Side-chain swaps in a minibinder against a DNA repair methyltransferase

The target is a bacterial methylated-DNA--[protein]-cysteine S-methyltransferase.

Target sequence: MDREQFYREIYDIVRAIPPGRVATYGQIASLAGRPLCSRMVGQALHRAPASSRLPCHRVVNSQGRTVPAWPEQKILLENEDVAFRSNGHVDMRRSRWNPETE

Starting binder sequence: SLDAREVLDQVLRFLFDHIDGDNPEARDAMMRAGIRFDASDSEEAEDILEILREVQEHAREFRRRGYLTDEGFRRVMRRIERARRLVRRAA

The two are predicted to dock like this:
């Protein structure tokens, strides 16, 4: 799988995350066929055209942490009824996307 | 190891605080950089150090594009170097 094909898979997967659900960078990398390449997921989202309108706010790290330099992400997720734990991380038990059943 | 990820998060928030917040291009560039740097799941000091080097390169580009003042850039670079020393000591 070349890099462009991998990026297209990432964009398709991110676009498929339902409102009210989150996925991790590692989960997206796995679904796109390269489970050890979570950094490349971040790179792909960094380079995504604005016109693609990807729901990047639904992507969090493995601990459910939102992007530190993007304070609006939490607000966007709360507007979709995503719950946050007292430590400020997404409650992954409740909100992690399961594409096999959804 | 312990809190190396938190050190990185603090650096990124510090960089965000120094970006020209009234400039929508600067805010978007910072958000996208933040996504890139948050994408690593690693908590290993060596990986965090490499990410901090990449943050330095982004800070240089932000200065070139006018998203950081020269003073803001110098403050950010000093903060990153302090963070790199802290992460090395914790390793």
């Amino acid at each position: 799988m070349d890099r462009e094909q991998f990026y297209r898979e990432i964009y398709d997967i991110v676009r498929a995350i339902p409102p009210g659900r989150v996925a991790t960078y590692g989960q997206i990398a796995s679904l796109a066929g390269r489970p050890l390449c979570s950094r490349m997921v971040g790179q792909a989202l960094h380079r995504a055209p604005a016109s693609s309108r990807l729901p990047c706010h639904r992507v969090v790290n493995s601990q459910g942490r939102t992007v530190p330099a993007w304070p609006e992400q939490k607000i966007l997720l709360e507007n979709e009824d995503v719950a946050f734990r007292s430590n400020g991380h997404v409650d992954m038990r409740r909100s992690r996307w399961n594409p096999e059943t959804e | 190891s312990l809190d190396a990820r938190e050190v990185l998060d603090q650096v990124l928030r510090f960089l965000f605080d120094h970006i020209d917040g009234d400039n929508p291009e600067a805010r978007d560039a910072m958000m996208r950089a933040g996504i890139r740097f948050d994408a690593s799941d690693s908590e290993e000091a060596e990986d965090i150090l490499e990410i901090l080097r990449e943050v330095q390169e982004h800070a240089r580009e932000f200065r070139r594009r006018g998203y950081l003042t020269d003073e803001g850039f110098r403050r950010v670079m000093r903060r990153i170097e302090r963070a790199r020393r802290l992460v090395r000591r914790a390793a």

Every structure and effect described here comes from computer prediction, not from measurement.

The first variant carries the swap M30Y in the binder's second helix, where the methionine rests against the target's A69. Basically, M30Y pushes predicted binding downward, and the starting design remains the running best. The variant cannot be placed reliably on the target, so there are no new contacts to read. The rigid tyrosine ring may be too bulky for a space that suits flexible methionine.

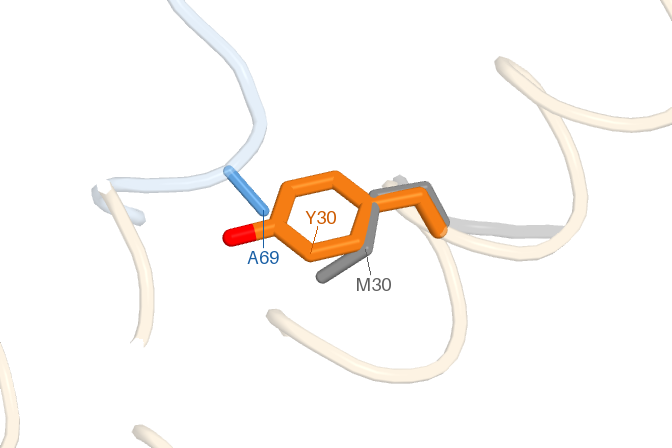
M30Y beside target A69, with the old side chain in gray, the new one in orange and the target in blue. These views use one predicted model apiece and draw its polar contacts as dashes; some don't hold up in repeat predictions, and the text doesn't count them.

Next, A33D replaces a binder alanine that only grazes the target's H46. After this swap, the binder is predicted to bind more loosely, and A33 stays. Again the modelled complex is too uncertain to interpret. One possibility is that aspartate, charged and a poor helix former, unsettles the second helix.

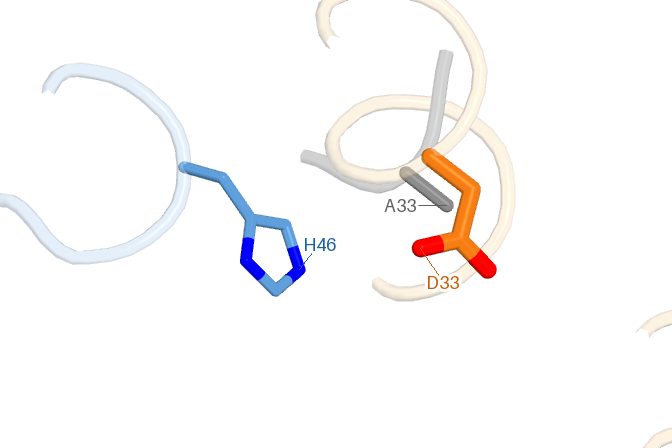
A33D shown with target H46.

In the binder's first helix, F16R replaces a phenylalanine lying against the target's A69 and P71. Predicted affinity increases, and this variant becomes the running best. The arginine touches the same two residues. Elsewhere, binder D38 gains a salt bridge to target R65 and contact with P68, while binder M30 leaves A69, and binder R32 and D41 each lose a hydrogen bond to the target's backbone. Arginine may suit a partly exposed site, since its stem can pack while its tip stays in water.

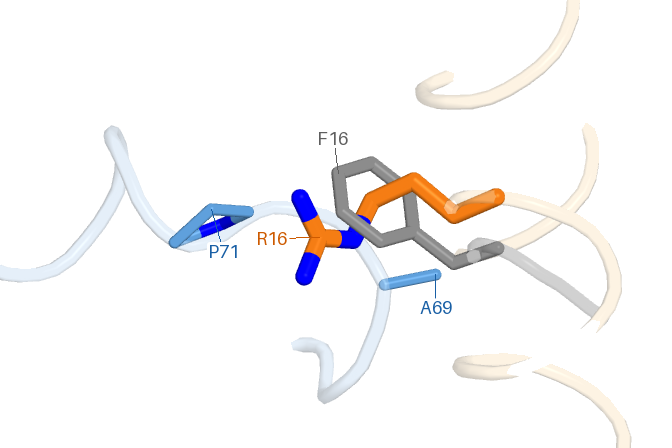
F16R shown with target A69 and P71.

R16H and R36H come together. Binder R16 meets the target's A69 and P71, and R36, in the second helix, leans on the target's H46. Here the pair lowers predicted binding and is dropped. Both histidines keep the old partners, H36 adds target Q43, and new hydrogen bonds appear nearby. The contacts therefore do not explain the decline, and neither swap can be blamed alone.

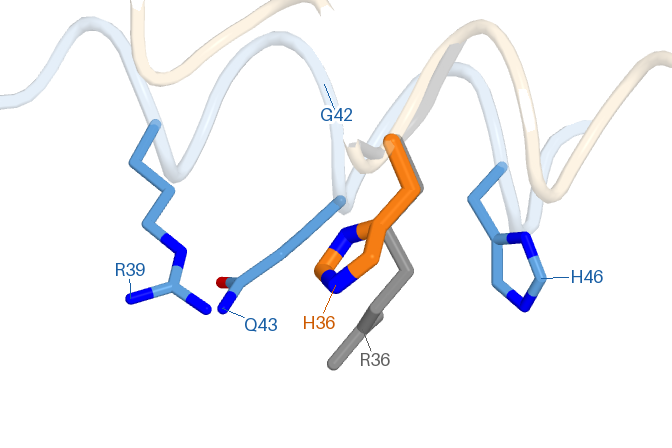
R36H shown with target R39, G42, Q43 and H46.

D38H, late in the binder's second helix, replaces an aspartate that forms a salt bridge with target R65 and touches V67 and P68. The prediction for the binder is that D38H makes it bind the target better, so the swap joins the running best. The histidine hydrogen-bonds to the target's Y25 and the backbone of R65 and T66, and nestles among Y25, V60, N61, T66, V67 and P68. Target R65 now pairs with binder E6, though it also lies near the like charge of binder R13. A ring that both fills space and makes hydrogen bonds probably suits this pocket better than a small charged group.

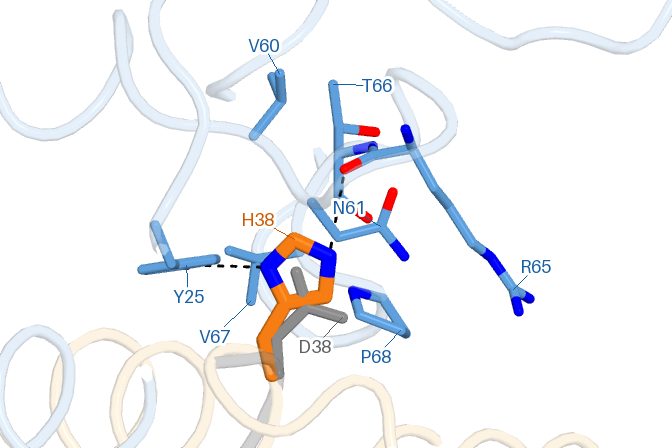
D38H shown with target Y25, V60, N61, R65, T66, V67 and P68.

L12T changes a first-helix leucine that just brushes the target's A69. Basically, predicted binding goes nowhere, and L12 stays. The threonine sits against A69 and binder I35 reaches target Y25, but binder H38 loses its hold on Y25 and V60. These gains and losses may cancel.

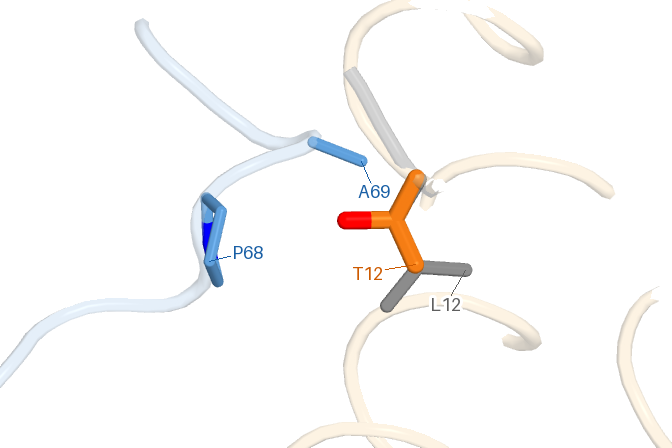
L12T shown with target P68 and A69.

R36L replaces the binder arginine that leans on the target's H46. After R36L, the binder is expected to bind tighter, and the swap is carried forward. The leucine lies against both Q43 and H46 on a target helix. A compact, nonpolar side chain plausibly covers this surface at less cost than a long, mobile, charged one.

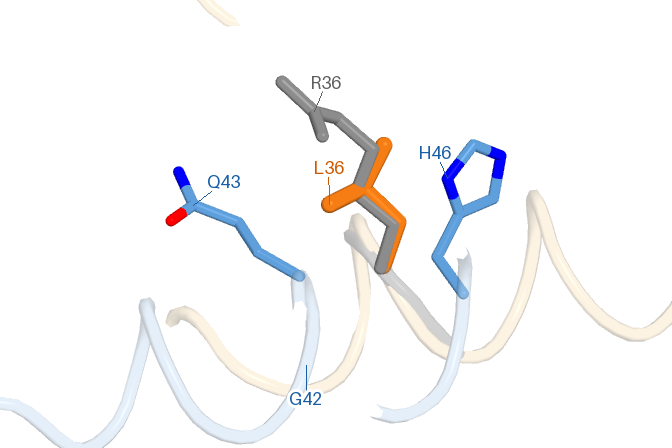
R36L shown with target G42, Q43 and H46.

L36F exchanges that leucine, with its contacts to target Q43 and H46, for an aromatic residue. Computed affinity decreases relative to the running best, which keeps L36. Phenylalanine touches the same two residues, so the contacts offer no explanation. The likely lesson is that size and shape matter here as well as nonpolar character.

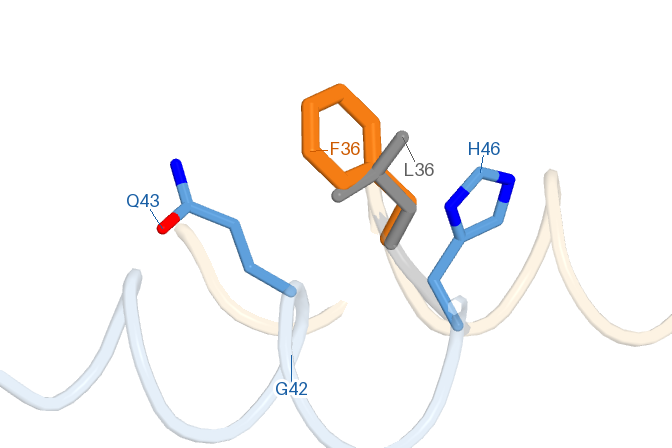
L36F shown with target G42, Q43 and H46.

R13V removes a first-helix arginine that touches the target's P68 and sits near its positively charged R65. Here the swap keeps predicted binding steady, and it is not adopted. Valine preserves the P68 contact and ends the close approach of like charges, but binder H38 loses touch with P68. Any relief from repulsion may be small or offset.

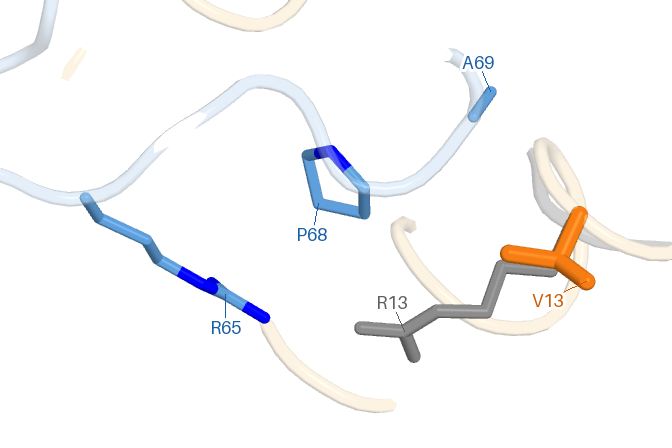
R13V shown with target R65, P68 and A69.

A39V enlarges the alanine at the end of the binder's second helix, which rests on the target's Y25. In the prediction, A39V makes the binder bind the target worse, so alanine stays. Valine keeps Y25 and adds target S38, while binder I35 loses target W70. The branched side chain may prop the helix away from its seat.

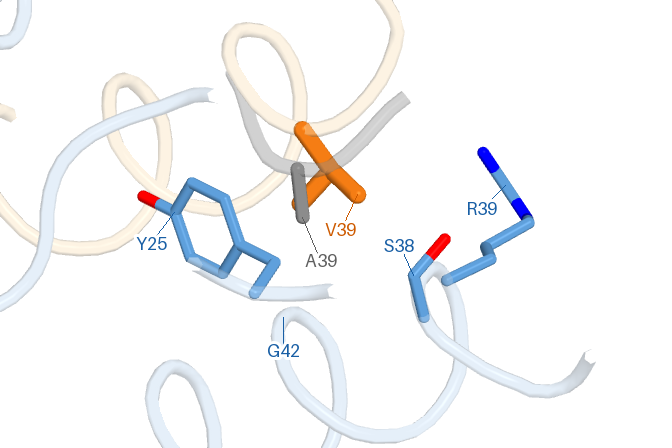
A39V shown with target Y25, S38, R39 and G42.

G34A adds a methyl group to a second-helix glycine that scarcely reaches the target's V67. Basically, modelled binding stays where it is, and the running best keeps G34. The alanine meets target A69, while binder R13 slips off target P68. There seems to be room for a methyl group but little reward for it.

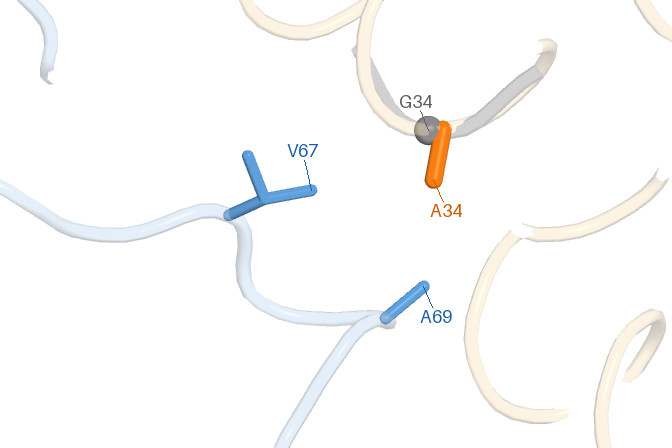
G34A shown with target V67 and A69.

The next variant combines R13V with A33V. Binder R13 lies against target P68 and near R65, while binder A33 grazes target H46. After both swaps, the binder is predicted to bind tighter, and both enter the running best. V13 keeps P68 and V33 still only grazes H46; binder E6 loses its salt bridge to R65, and H38 its contact with P68. Since R13V alone makes no clear difference on the same background, A33V appears necessary for the gain, by itself or together with V13. The contacts do not show why.

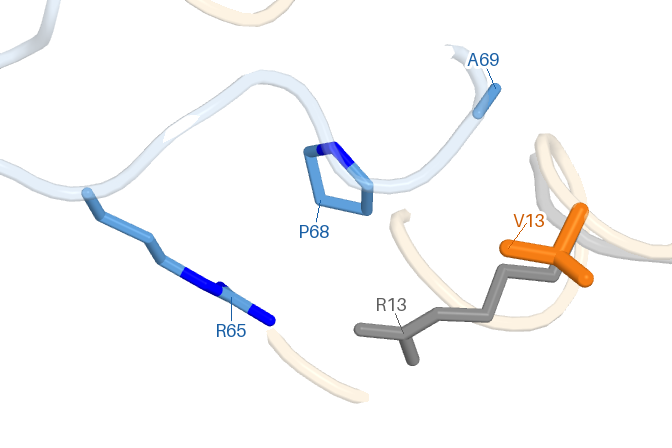
R13V, one swap of the pair, shown with target R65, P68 and A69.

L12A and M31L alter one residue in each of the binder's first two helices. L12 brushes the target's A69, and M31 lies against the target's W70. This variant's predicted affinity falls below that of the running best, and it is set aside. Both new residues keep the old contacts, and binder D41 gains a hydrogen bond to the backbone of target S62, but binder I35 loses W70. That loss also accompanies A39V and may matter, though it cannot be assigned to either swap.

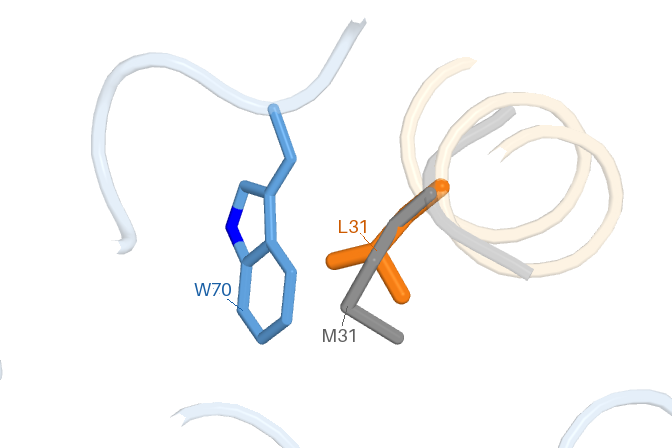
M31L shown with target W70.

M31W is paired with V33T, changing the binder methionine on target W70 and the valine at the edge of target H46. Here the swaps leave computed binding about level, and neither is kept. The tryptophan touches target C56 as well as W70, while the threonine remains marginal to H46. A wider contact need not be a better one, although opposing effects could be hidden in the pair.

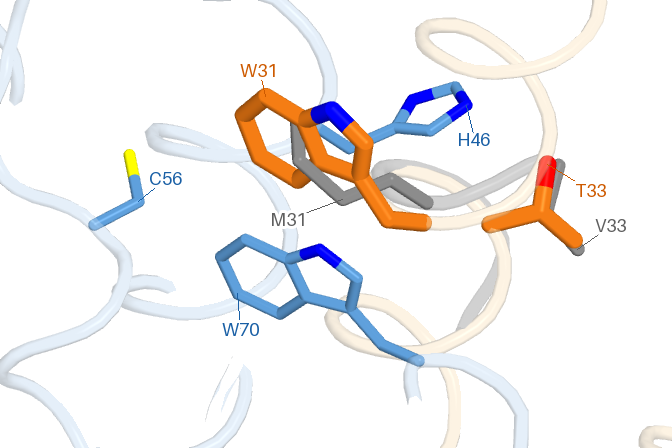
M31W and V33T shown with target H46, C56 and W70.

R32V and G34I both fall in the second helix. Binder R32 hydrogen-bonds to the backbone of target L45 and A48 and lies along H46, while binder G34 is barely within reach of target V67. The pair is predicted to make the binder bind worse and is dropped. V32 keeps only H46, I34 meets target P68, and the whole binder shifts. Binder D3 replaces D9 in the salt bridge to target R65, binder R5 comes up against that like charge, and V13 and M31 lose target P68 and W70, respectively. Lost hydrogen bonds, crowding at position 34, or both could be responsible.

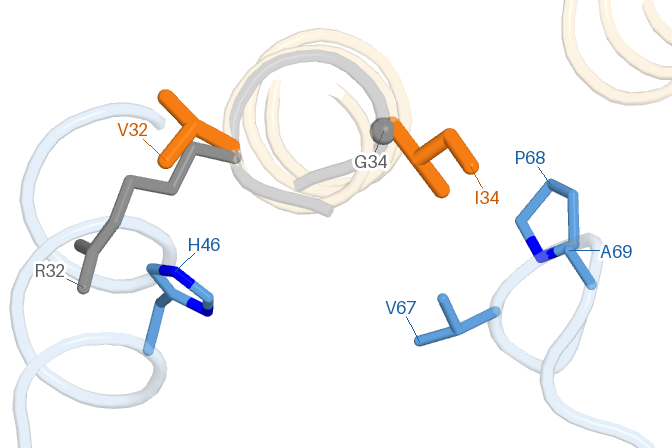
R32V and G34I shown with target H46, V67, P68 and A69, with the old binder laid onto the new pose.

M31V shortens the binder side chain that lies against the target's W70. Basically, it moves predicted binding neither up nor down, and M31 stays. Valine still reaches W70, and binder R32 adds a hydrogen bond to the backbone of target H46. The tryptophan apparently accepts nonpolar partners of more than one shape.

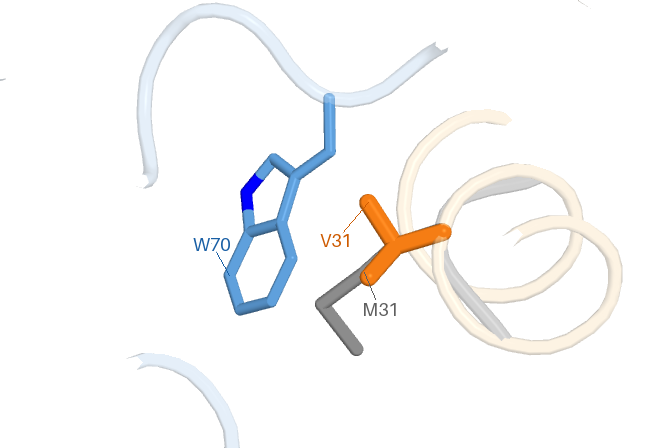
M31V shown with target W70.

R32K replaces the binder arginine that lies along target H46 and bonds to the backbone of L45 and A48. After R32K, the binder is expected to bind much as before, and R32 is retained. Lysine keeps the H46 contact and the bond to A48 but lacks the one to L45. A long, positive side chain that reaches the backbone may be enough.

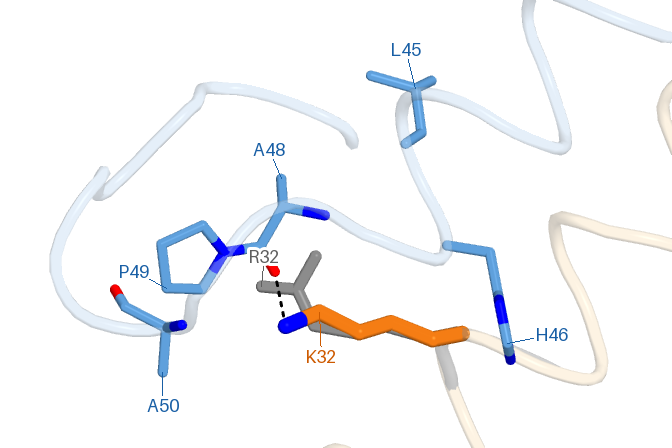
R32K shown with target L45, H46, A48, P49 and A50.

D9Y replaces a first-helix aspartate that forms a salt bridge with the target's R65 and touches P68. Predicted affinity roughly matches that of the running best, which is left unchanged. The tyrosine lies against R65 and P68, binder E6 takes over the salt bridge, and binder H38 regains P68. A neighboring acidic residue can probably cover for the missing charge.

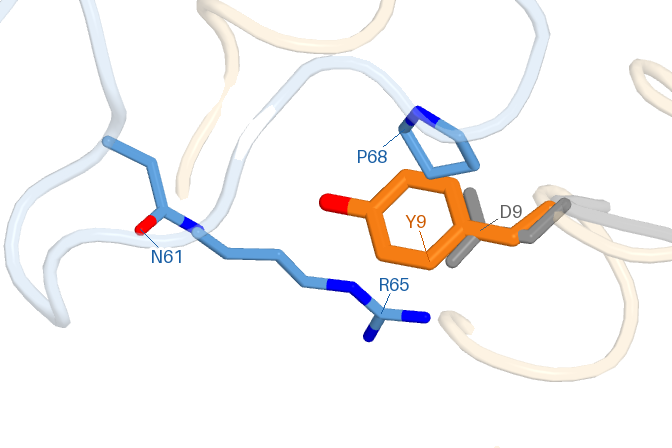
D9Y shown with target N61, R65 and P68.

The best design overall carries R13V, F16R, A33V, R36L and D38H. It is predicted to bind far better than the start, and its interface is modelled with confidence.

Final binder sequence: SLDAREVLDQVLVFLRDHIDGDNPEARDAMMRVGILFHASDSEEAEDILEILREVQEHAREFRRRGYLTDEGFRRVMRRIERARRLVRRAA

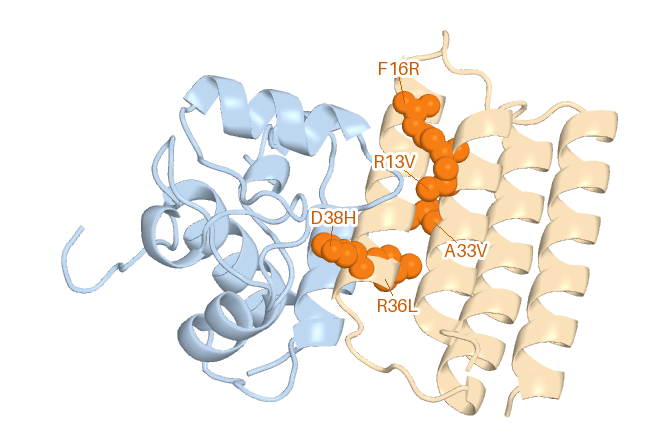
The whole final complex, with the target in pale blue, the binder in pale orange and the side chains that differ from the start as orange spheres.

The predictions favor a binder whose second helix carries most of the interface. At binder position 38, they favor histidine, which fills the pocket between target Y25 and the loop from V60 to V67 and hydrogen-bonds to both sides. At 36, they favor leucine against target Q43 and H46. Binder I35 spans target Y25, L45 and W70, with a small alanine at 39 beside it. Position 31 accepts methionine or valine against W70, and position 32 accepts arginine or lysine reaching the target's backbone.

On the first helix, the predictions favor arginine at 16, which in the final model touches target A69 and forms a salt bridge with E72. Valine at 13, on target P68, is favored in company with valine at 33. Acidic binder residues meet the target's arginines: D9 or E6 pairs with R65, and E54, on the third helix, pairs with R39.

The predictions argue against tyrosine at binder position 30, aspartate at 33, phenylalanine at 36 and valine at 39. They also disfavor R16H with R36H, L12A with M31L, and R32V with G34I, though that evidence applies to each pair and not to its separate swaps.